The target is an addiction module antidote protein of the HigA family, possibly one domain of it: MVMFKPPHPGSLIAEYLEDNDISMRSLAKQLGVSAASLSKVSGGKASVSPEMALRLEAGLGISARLWLSMQAACDLHKARENTDVSGVPLHPGLVTSQGSDGTA

The starting design is an 83-residue helical minibinder: MSENLNDEETFDRLESVKVNLERAAENYADMTPEDFKKALEEIKKELDFLEKNIEKMEGKEKKKAKRILKILRKSLKFLKKLL

Modelled complex:
């Protein structure tokens, strides 16, 4: 387990609103999305989609790639906490340690 | 940091900072907090150097570079929240 506790990237939308004294409704209107949709992303209940990332880039100046990179990192971190892959073998065609070259 | 940069070199280095921020965002969950912090401090150091150089620029190119610098500093502040 990595030492980071990655925040959901949507939480940084809430920080932006607070830092700039901007309401959720005002930002949602500027981005062309419903306030409910933006609120879900800001609260971590929905992912930053590629479309939302592009709207946030246009509206906030933070690149879509940065938004999506953080979302992927957050999602993978959460998935590692909730997914046991110890029973998933490497596909037989990809065994790299000690394949038997003489038996086939 | 007394090195003189022309405008083209300044914009090239601003672009390099952008790329470094993107790579840090891609990798932060797989880095130790200390390595991530070090990466961000190196980015801050470069932005501080570039800011001094940008203050020596003039005209519309200075305004453009300052706008880019402001966005990159916002991105850096953003990533620091991950520490």
């Amino acid at each position: 387990m990595v030492m980071f506790k990655p925040p959901h990237p949507g939480s940084l939308i809430a920080e932006y609103l607070e830092d700039n004294d901007i309401s959720m409704r005002s930002l949602a209107k500027q981005l062309g999305v419903s306030a409910a949709s933006l609120s879900k992303v800001s609260g971590g209940k929905a992912s930053v989609s590629p479309e939302m990332a592009l709207r946030l880039e246009a509206g906030l100046g933070i690149s879509a790639r940065l938004w999506l990179s953080m979302q992927a990192a957050c999602d993978l971190h959460k998935a590692r906490e909730n997914t046991d892959v110890s029973g998933v073998p490497l596909h037989p065609g990809l065994v790299t340690s000690q394949g038997s070259d003489g038996t086939a | 940091m007394s090195e003189n940069l022309n405008d083209e070199e300044t914009f090239d280095r601003l672009e390099s900072v952008k790329v470094n921020l993107e790579r840090a965002a891609e990798n932060y969950a797989d880095m130790t907090p200390e390595d991530f912090k070090k990466a961000l401090e190196e980015i801050k150091k470069e932005l501080d150097f570039l800011e001094k150089n940008i203050e020596k620029m003039e005209g519309k190119e200075k305004k453009k570079a300052k706008r880019i610098l402001k966005i990159l500093r916002k991105s850096l502040k953003f990533l620091k929240k991950l520490l």

The site combines the target's N-terminal loop, including Phe4, Pro6 and Pro7, with helices bearing nonpolar Leu12, Leu66 and Met70 and charged Glu15, Asp19, Arg65 and Arg80. All structures and binding effects described here are computed predictions, and none is measured.

The first trial puts arginine in place of binder Tyr28 and glutamate in place of Phe78, and scores far below the start, which remains the incumbent (the best design so far). Tyr28 originally rests against target Phe4, Pro6 and Ala73, and Phe78 against target Leu12, Trp67 and Met70. The variant cannot be placed reliably. Charges probably suit these nonpolar patches poorly, though the two effects are not separated.

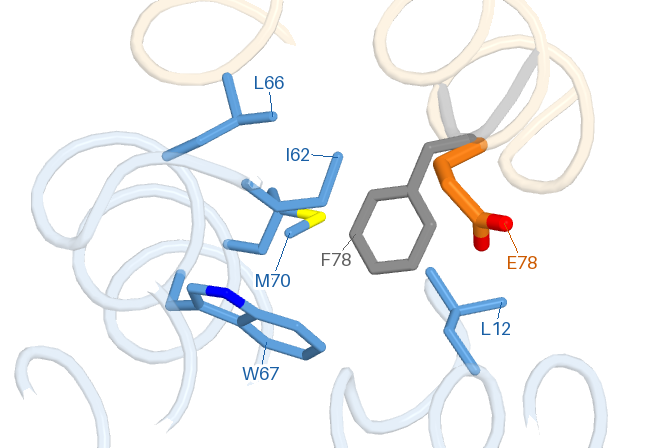
Glutamate in place of Phe78, overlaid on the earlier pose near target Leu12, Trp67 and Met70, with the old side chain gray, the new orange and target residues blue. In every panel, a dashed line is a polar contact in that particular model; the description keeps to bonds found in a majority of the models.

With aspartate in place of Leu79, the binder underperforms badly in silico. The leucine, on its third helix, lies against target Met70, and the variant has no dependable binding mode. A short, charged side chain is presumably a poor partner for methionine.

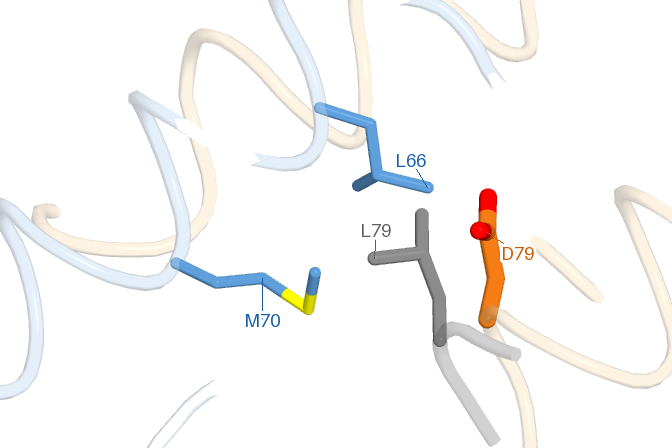
Aspartate in place of Leu79, beside target Leu66 and Met70.

Tyrosine in place of both Lys74 and Leu82 scores above the incumbent, and both edits carry forward. Position 74 leaves target Leu60 and Ile62 to lie against Tyr16 and Asp19, hydrogen bonding to Asp19 and the backbone of Glu15 and Tyr16. Position 82 keeps target Pro7 and adds Pro6 and a hydrogen bond to Ser11. Each tyrosine offers both a ring and a hydroxyl, and either could account for the gain.

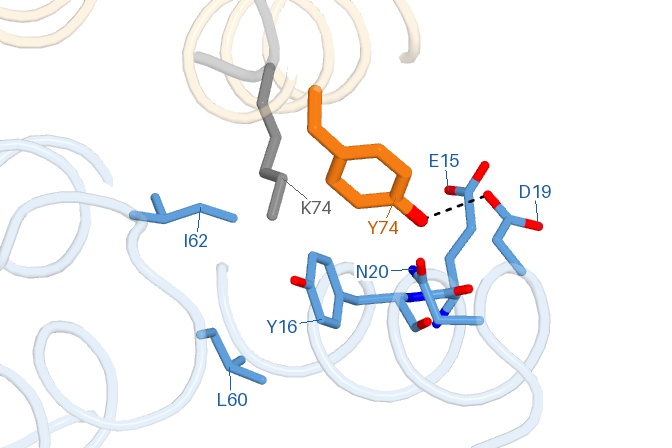
Tyrosine in place of Lys74, with target Glu15, Tyr16, Asp19, Leu60 and Ile62.

Glutamine in place of Glu26, together with leucine in place of Met31, scores level with the incumbent and is not kept. Position 26 gives up a salt bridge to target Arg65, while position 31 only grazes the target in either form. Binder Pro33 and Phe36 leave target Phe4, and binder Lys18 meets target Ser63, perhaps compensating in part.

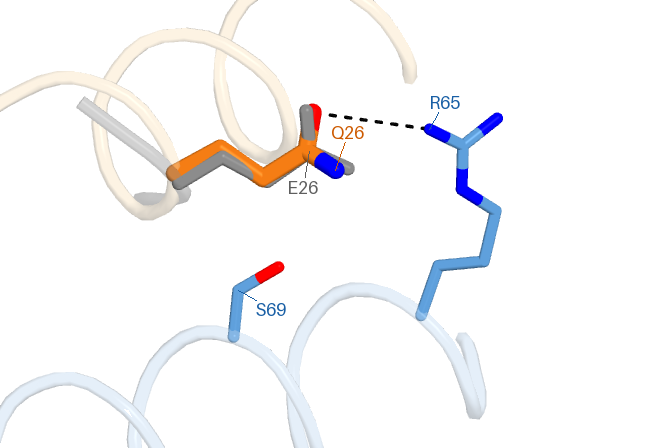
Glutamine in place of Glu26, near target Arg65 and Ser69.

Valine in place of Phe78 underperforms in silico. Both residues touch target Leu12, but the smaller valine probably fills the space less well and is less suited to a helix. Elsewhere, binder Tyr28 loses target Ala73, although binder Glu26 gains a hydrogen bond to target Ser69.

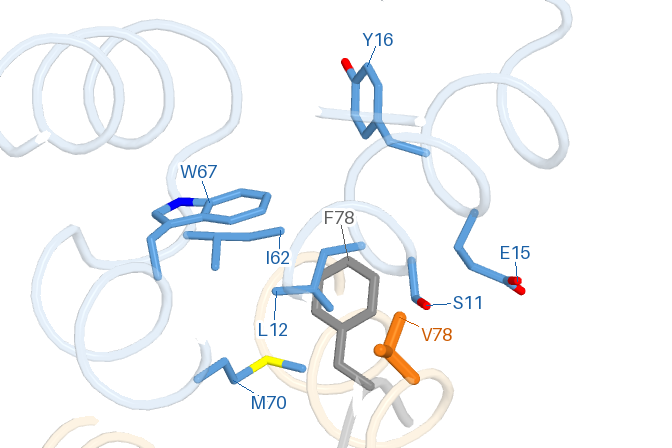
Valine in place of Phe78, among target Leu12, Tyr16, Trp67 and Met70.

The next trial, valine in place of Phe36, roughly ties with the incumbent, which stays. Position 36, on the binder's second helix, loses its contact with target Phe4, as does binder Tyr28, while binder Glu26 adds packing against target Arg65. The ring at 36 appears dispensable here.

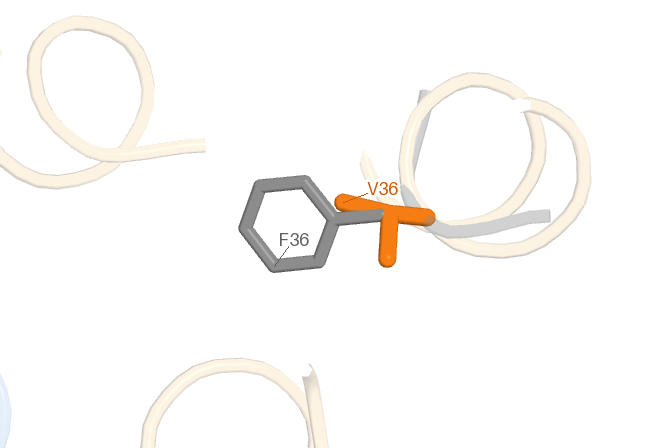
Valine in place of Phe36, with the old binder overlaid on the new pose.

A binder with lysine in place of Tyr82 scores below the incumbent. The lysine reaches target Phe4 and Pro7 but lacks the tyrosine's contact with Pro6 and hydrogen bond to Ser11. Binder Pro33 and Leu79 also lose packing. A flexible chain seems a poor substitute for a flat ring against the prolines.

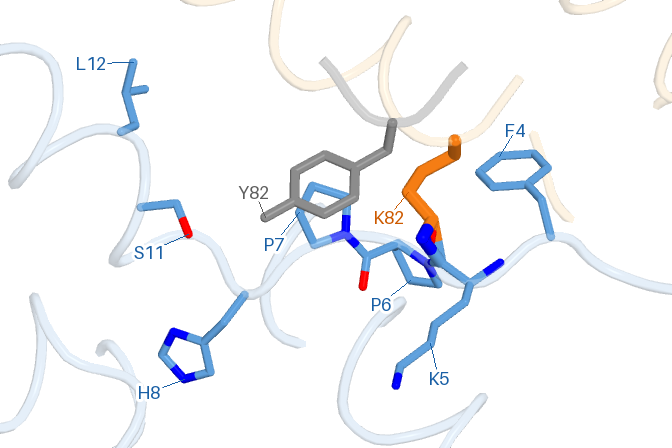
Lysine in place of Tyr82, near target Phe4, Pro6, Pro7 and Ser11.

Pairing valine in place of Phe36 with leucine in place of Ile71 underperforms in silico. The original residues touch target Phe4 and Gly61, respectively, and the variant yields no reliable complex. Since the valine alone changes little, suspicion falls on the leucine's different branching, or on the combination.

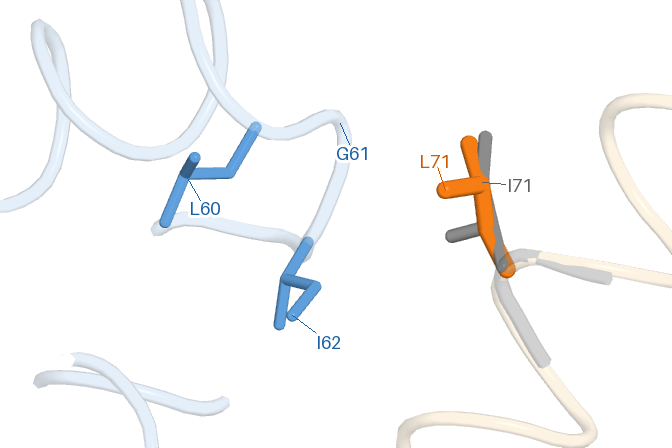
Leucine in place of Ile71, beside target Leu60, Gly61 and Ile62.

Histidine in place of Leu79 scores far below the incumbent. As with aspartate, replacing the leucine that meets target Met70 leaves the binder's placement uncertain. The two results suggest a need for nonpolar packing that neither an acid nor a polar ring satisfies.

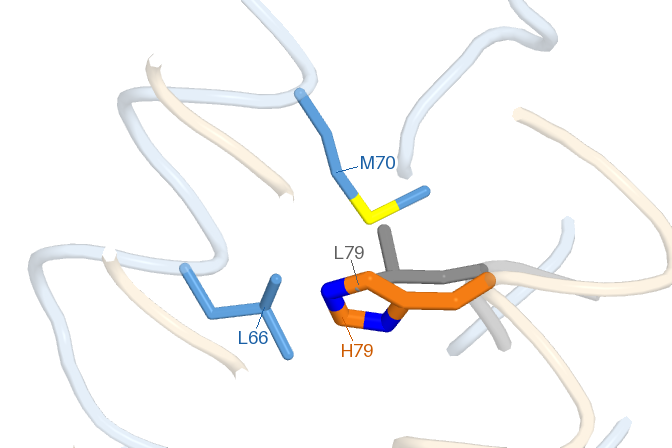
Histidine in place of Leu79, near target Leu66 and Met70.

With arginine in place of Tyr74 and asparagine in place of Lys77, the design outperforms the incumbent in silico and succeeds it. Arg74 trades the tyrosine's hydrogen bonds for a salt bridge to target Asp19 and lies along target Leu12 and Tyr16. Asn77 makes no lasting contact, whereas the lysine pairs with target Glu15 and Asp19. Binder Phe78 gains target Ser11, but the contacts do not show which edit helps.

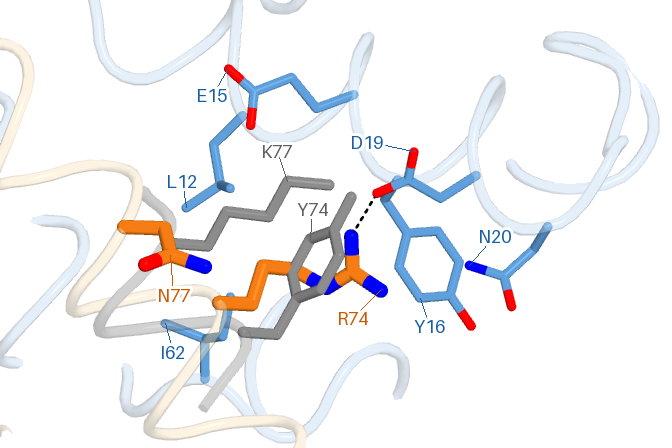
Arginine in place of Tyr74 and asparagine in place of Lys77, with target Leu12, Glu15, Tyr16 and Asp19.

Restoring leucine in place of Tyr82 scores below the new incumbent. The leucine touches target Pro7 and Leu12 instead of both prolines, and the binder shifts. Its Ala25 and Tyr28 gain contacts, but its Glu22 and Glu26 lose their bonds to target Ser63 and Arg65. This single edit supports a contribution from Tyr82 itself.

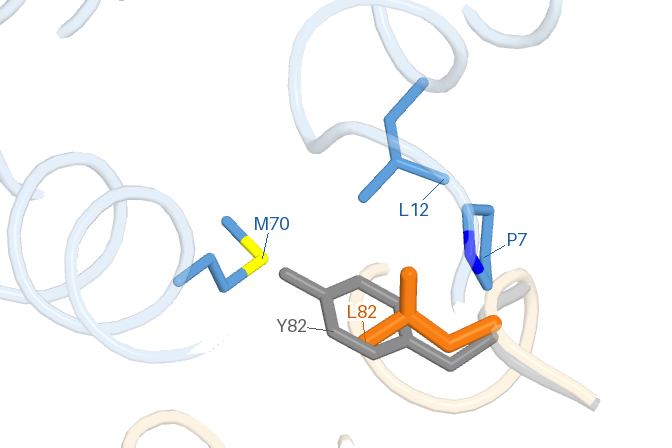
Leucine in place of Tyr82, with the old binder overlaid on the new pose near target Pro7, Leu12 and Met70.

Tyrosine in place of Lys81, combined with glutamate in place of Tyr82, underperforms by a wide margin in silico. In the incumbent, Lys81 forms a salt bridge with target Glu15 and Tyr82 covers target Pro6 and Pro7. No trustworthy complex emerges for the variant, and either loss could be responsible.

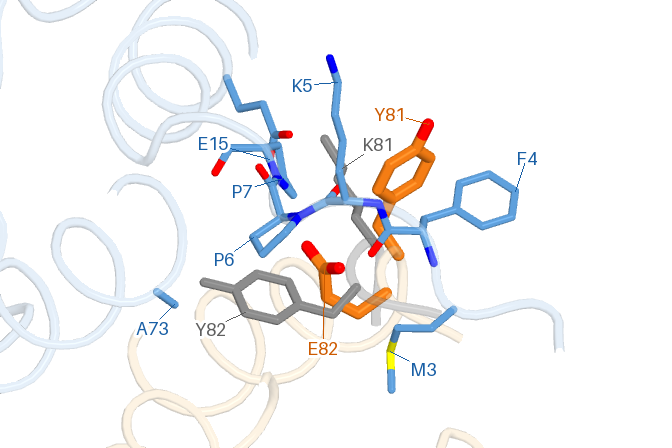
Tyrosine in place of Lys81 and glutamate in place of Tyr82, overlaid on the earlier pose near target Pro6, Pro7 and Glu15.

Glutamate in place of Ala29 scores above the incumbent and is retained. The alanine, on the binder's first helix, hardly reaches target Arg80, whereas the glutamate forms a salt bridge with it and rests against target Leu76. Added reach and complementary charge are the likely reasons.

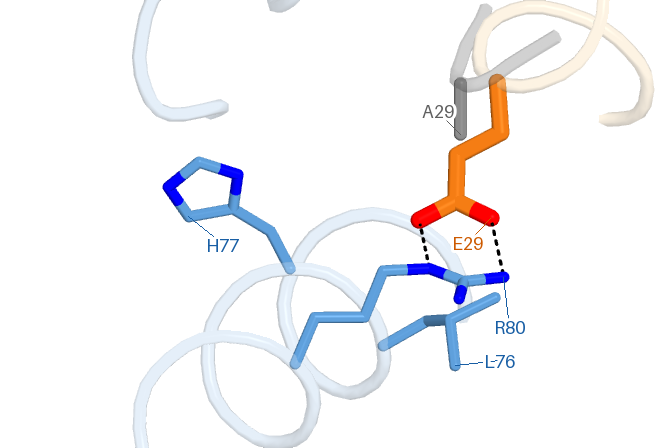
Glutamate in place of Ala29, near target Leu76, His77 and Arg80.

With lysine in place of Ala25, the design scores far below the incumbent. The alanine only brushes target Leu66 and Ser69, and the variant cannot be positioned with confidence. Lysine may bring an unpaired charge into a largely nonpolar spot near target Arg65.

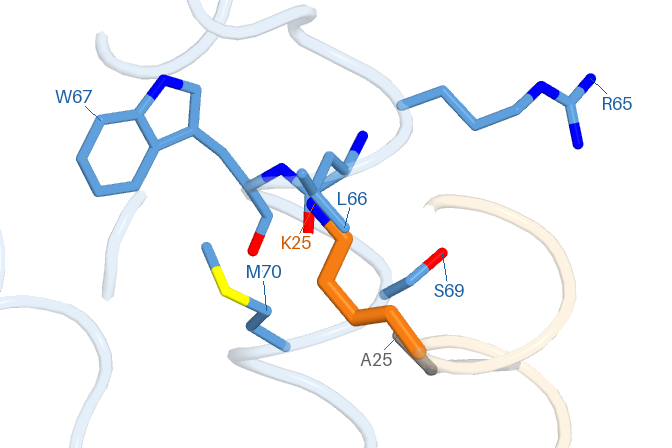
Lysine in place of Ala25, overlaid on the earlier pose near target Arg65, Leu66, Ser69 and Met70.

Glutamine in place of Lys18 makes little difference in silico and is not carried forward. It touches and hydrogen bonds to target Ser63, which the lysine scarcely meets. Meanwhile, binder Tyr28 loses a hydrogen bond to the backbone of target Ala73, possibly cancelling the benefit.

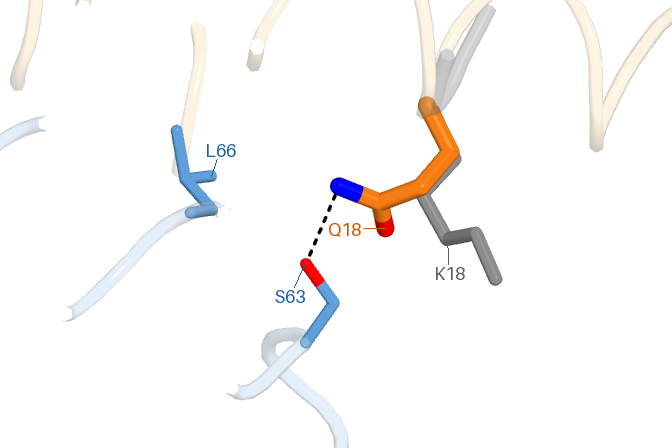
Glutamine in place of Lys18, beside target Ser63 and Leu66.

Isoleucine in place of both Met31 and Phe36 underperforms severely in silico. In the incumbent, Phe36 leans on target Met3 and Met31 grazes it, but neither isoleucine holds a contact. Binder Arg74 also loses target Leu12. These changes do not readily explain so large a drop, given the earlier tolerance of valine at 36.

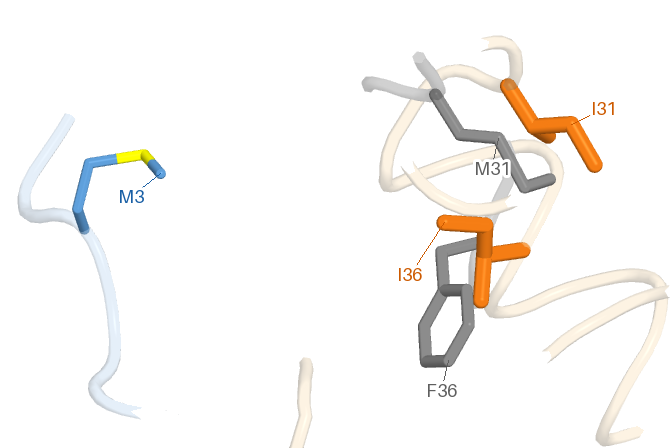
Isoleucine in place of Met31 and Phe36, with target Met3.

Isoleucine in place of Ala25, with phenylalanine in place of Met31, scores on a par with the incumbent, and neither is kept. Ile25 packs more fully than alanine, against target Leu66, Ser69 and Met70, while Phe31 finds no steady partner and binder Arg74 and Tyr82 lose some packing. Position 25 apparently accepts some nonpolar bulk, so lysine's problem may be its charge or length.

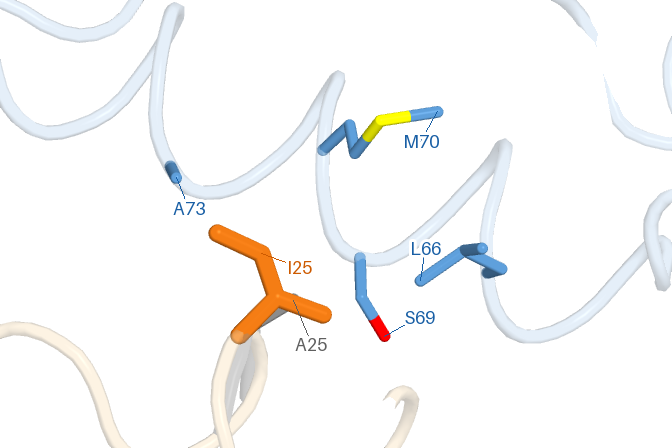
Isoleucine in place of Ala25, among target Leu66, Ser69, Met70 and Ala73.

A variant with aspartate in place of Glu22 and leucine in place of Pro33 scores far below the incumbent. The shorter acid keeps target Ser63 and Arg65 but loses Leu66, and the leucine lacks the proline's contacts with target Met1 and Met3. Binder Tyr28 also parts from target Pro6 and Ala73, suggesting a wider disturbance that cannot be assigned to one edit.

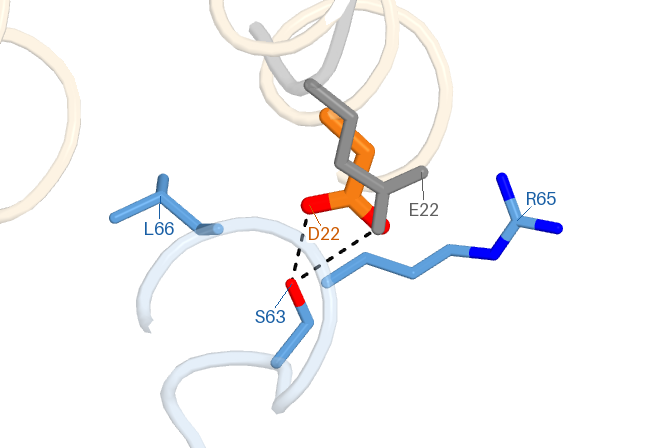
Aspartate in place of Glu22, near target Ser63, Arg65 and Leu66.

Tyrosine in place of Arg74 outperforms the incumbent in silico and is kept. The salt bridge to target Asp19 gives way to hydrogen bonds with Asp19 and Asn20, and the ring lies against target Glu15, Tyr16 and Asp19. Binder Lys70, Ile71 and Phe78 gain contacts while the first helix loses some, so the third helix may sit better. This hints that the earlier paired gain comes from Asn77, which is never tested alone.

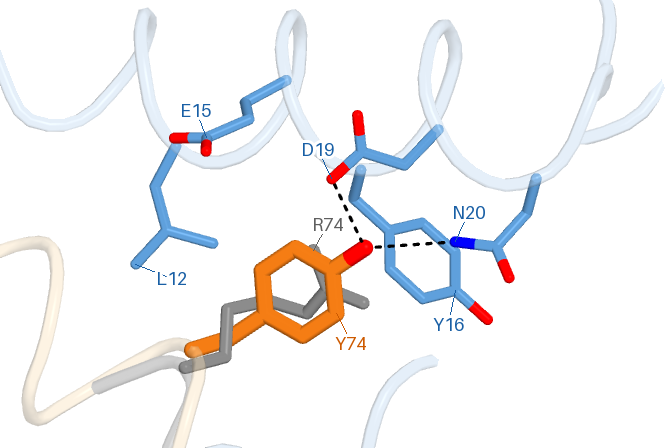
Tyrosine in place of Arg74, with target Glu15, Tyr16, Asp19 and Asn20.

This design is the best overall, scoring far above the start and differing from it at Glu29, Tyr74, Asn77 and Tyr82: MSENLNDEETFDRLESVKVNLERAAENYEDMTPEDFKKALEEIKKELDFLEKNIEKMEGKEKKKAKRILKILRYSLNFLKKYL

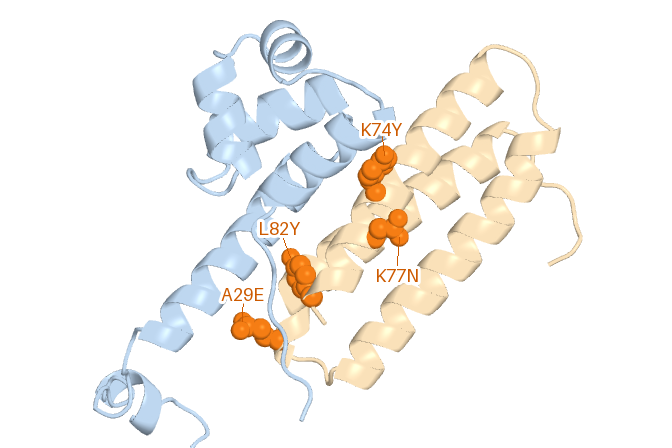
The final complex, with the target pale blue, the binder pale orange and side chains that differ from the start as orange spheres.

The predictions favor a binder with an aromatic and nonpolar core. In the confidently modelled final complex, binder Tyr28 covers target Phe4, Pro6 and Ala73, binder Phe78 meets target Leu12 and Met70, and binder Tyr82 lies on target Pro6 and Pro7. Leucine is preferred at binder position 79, and probably isoleucine at 71. Around this core, the predictions favor tyrosine at 74, facing target Asp19 and Asn20, and glutamate at 29, facing target Arg80. Binder Glu22 and Lys81 supply further polar contacts, though their value is not isolated.

The edits to avoid, by these predictions, are charged or polar residues at 79, lysine at 25, and replacement of the rings at 78 and 82, and possibly 28, with smaller or charged side chains. Binder positions 18, 26, 31 and 36 tolerate some edits without predicted gain, but isoleucine at both 31 and 36 is strongly disfavored.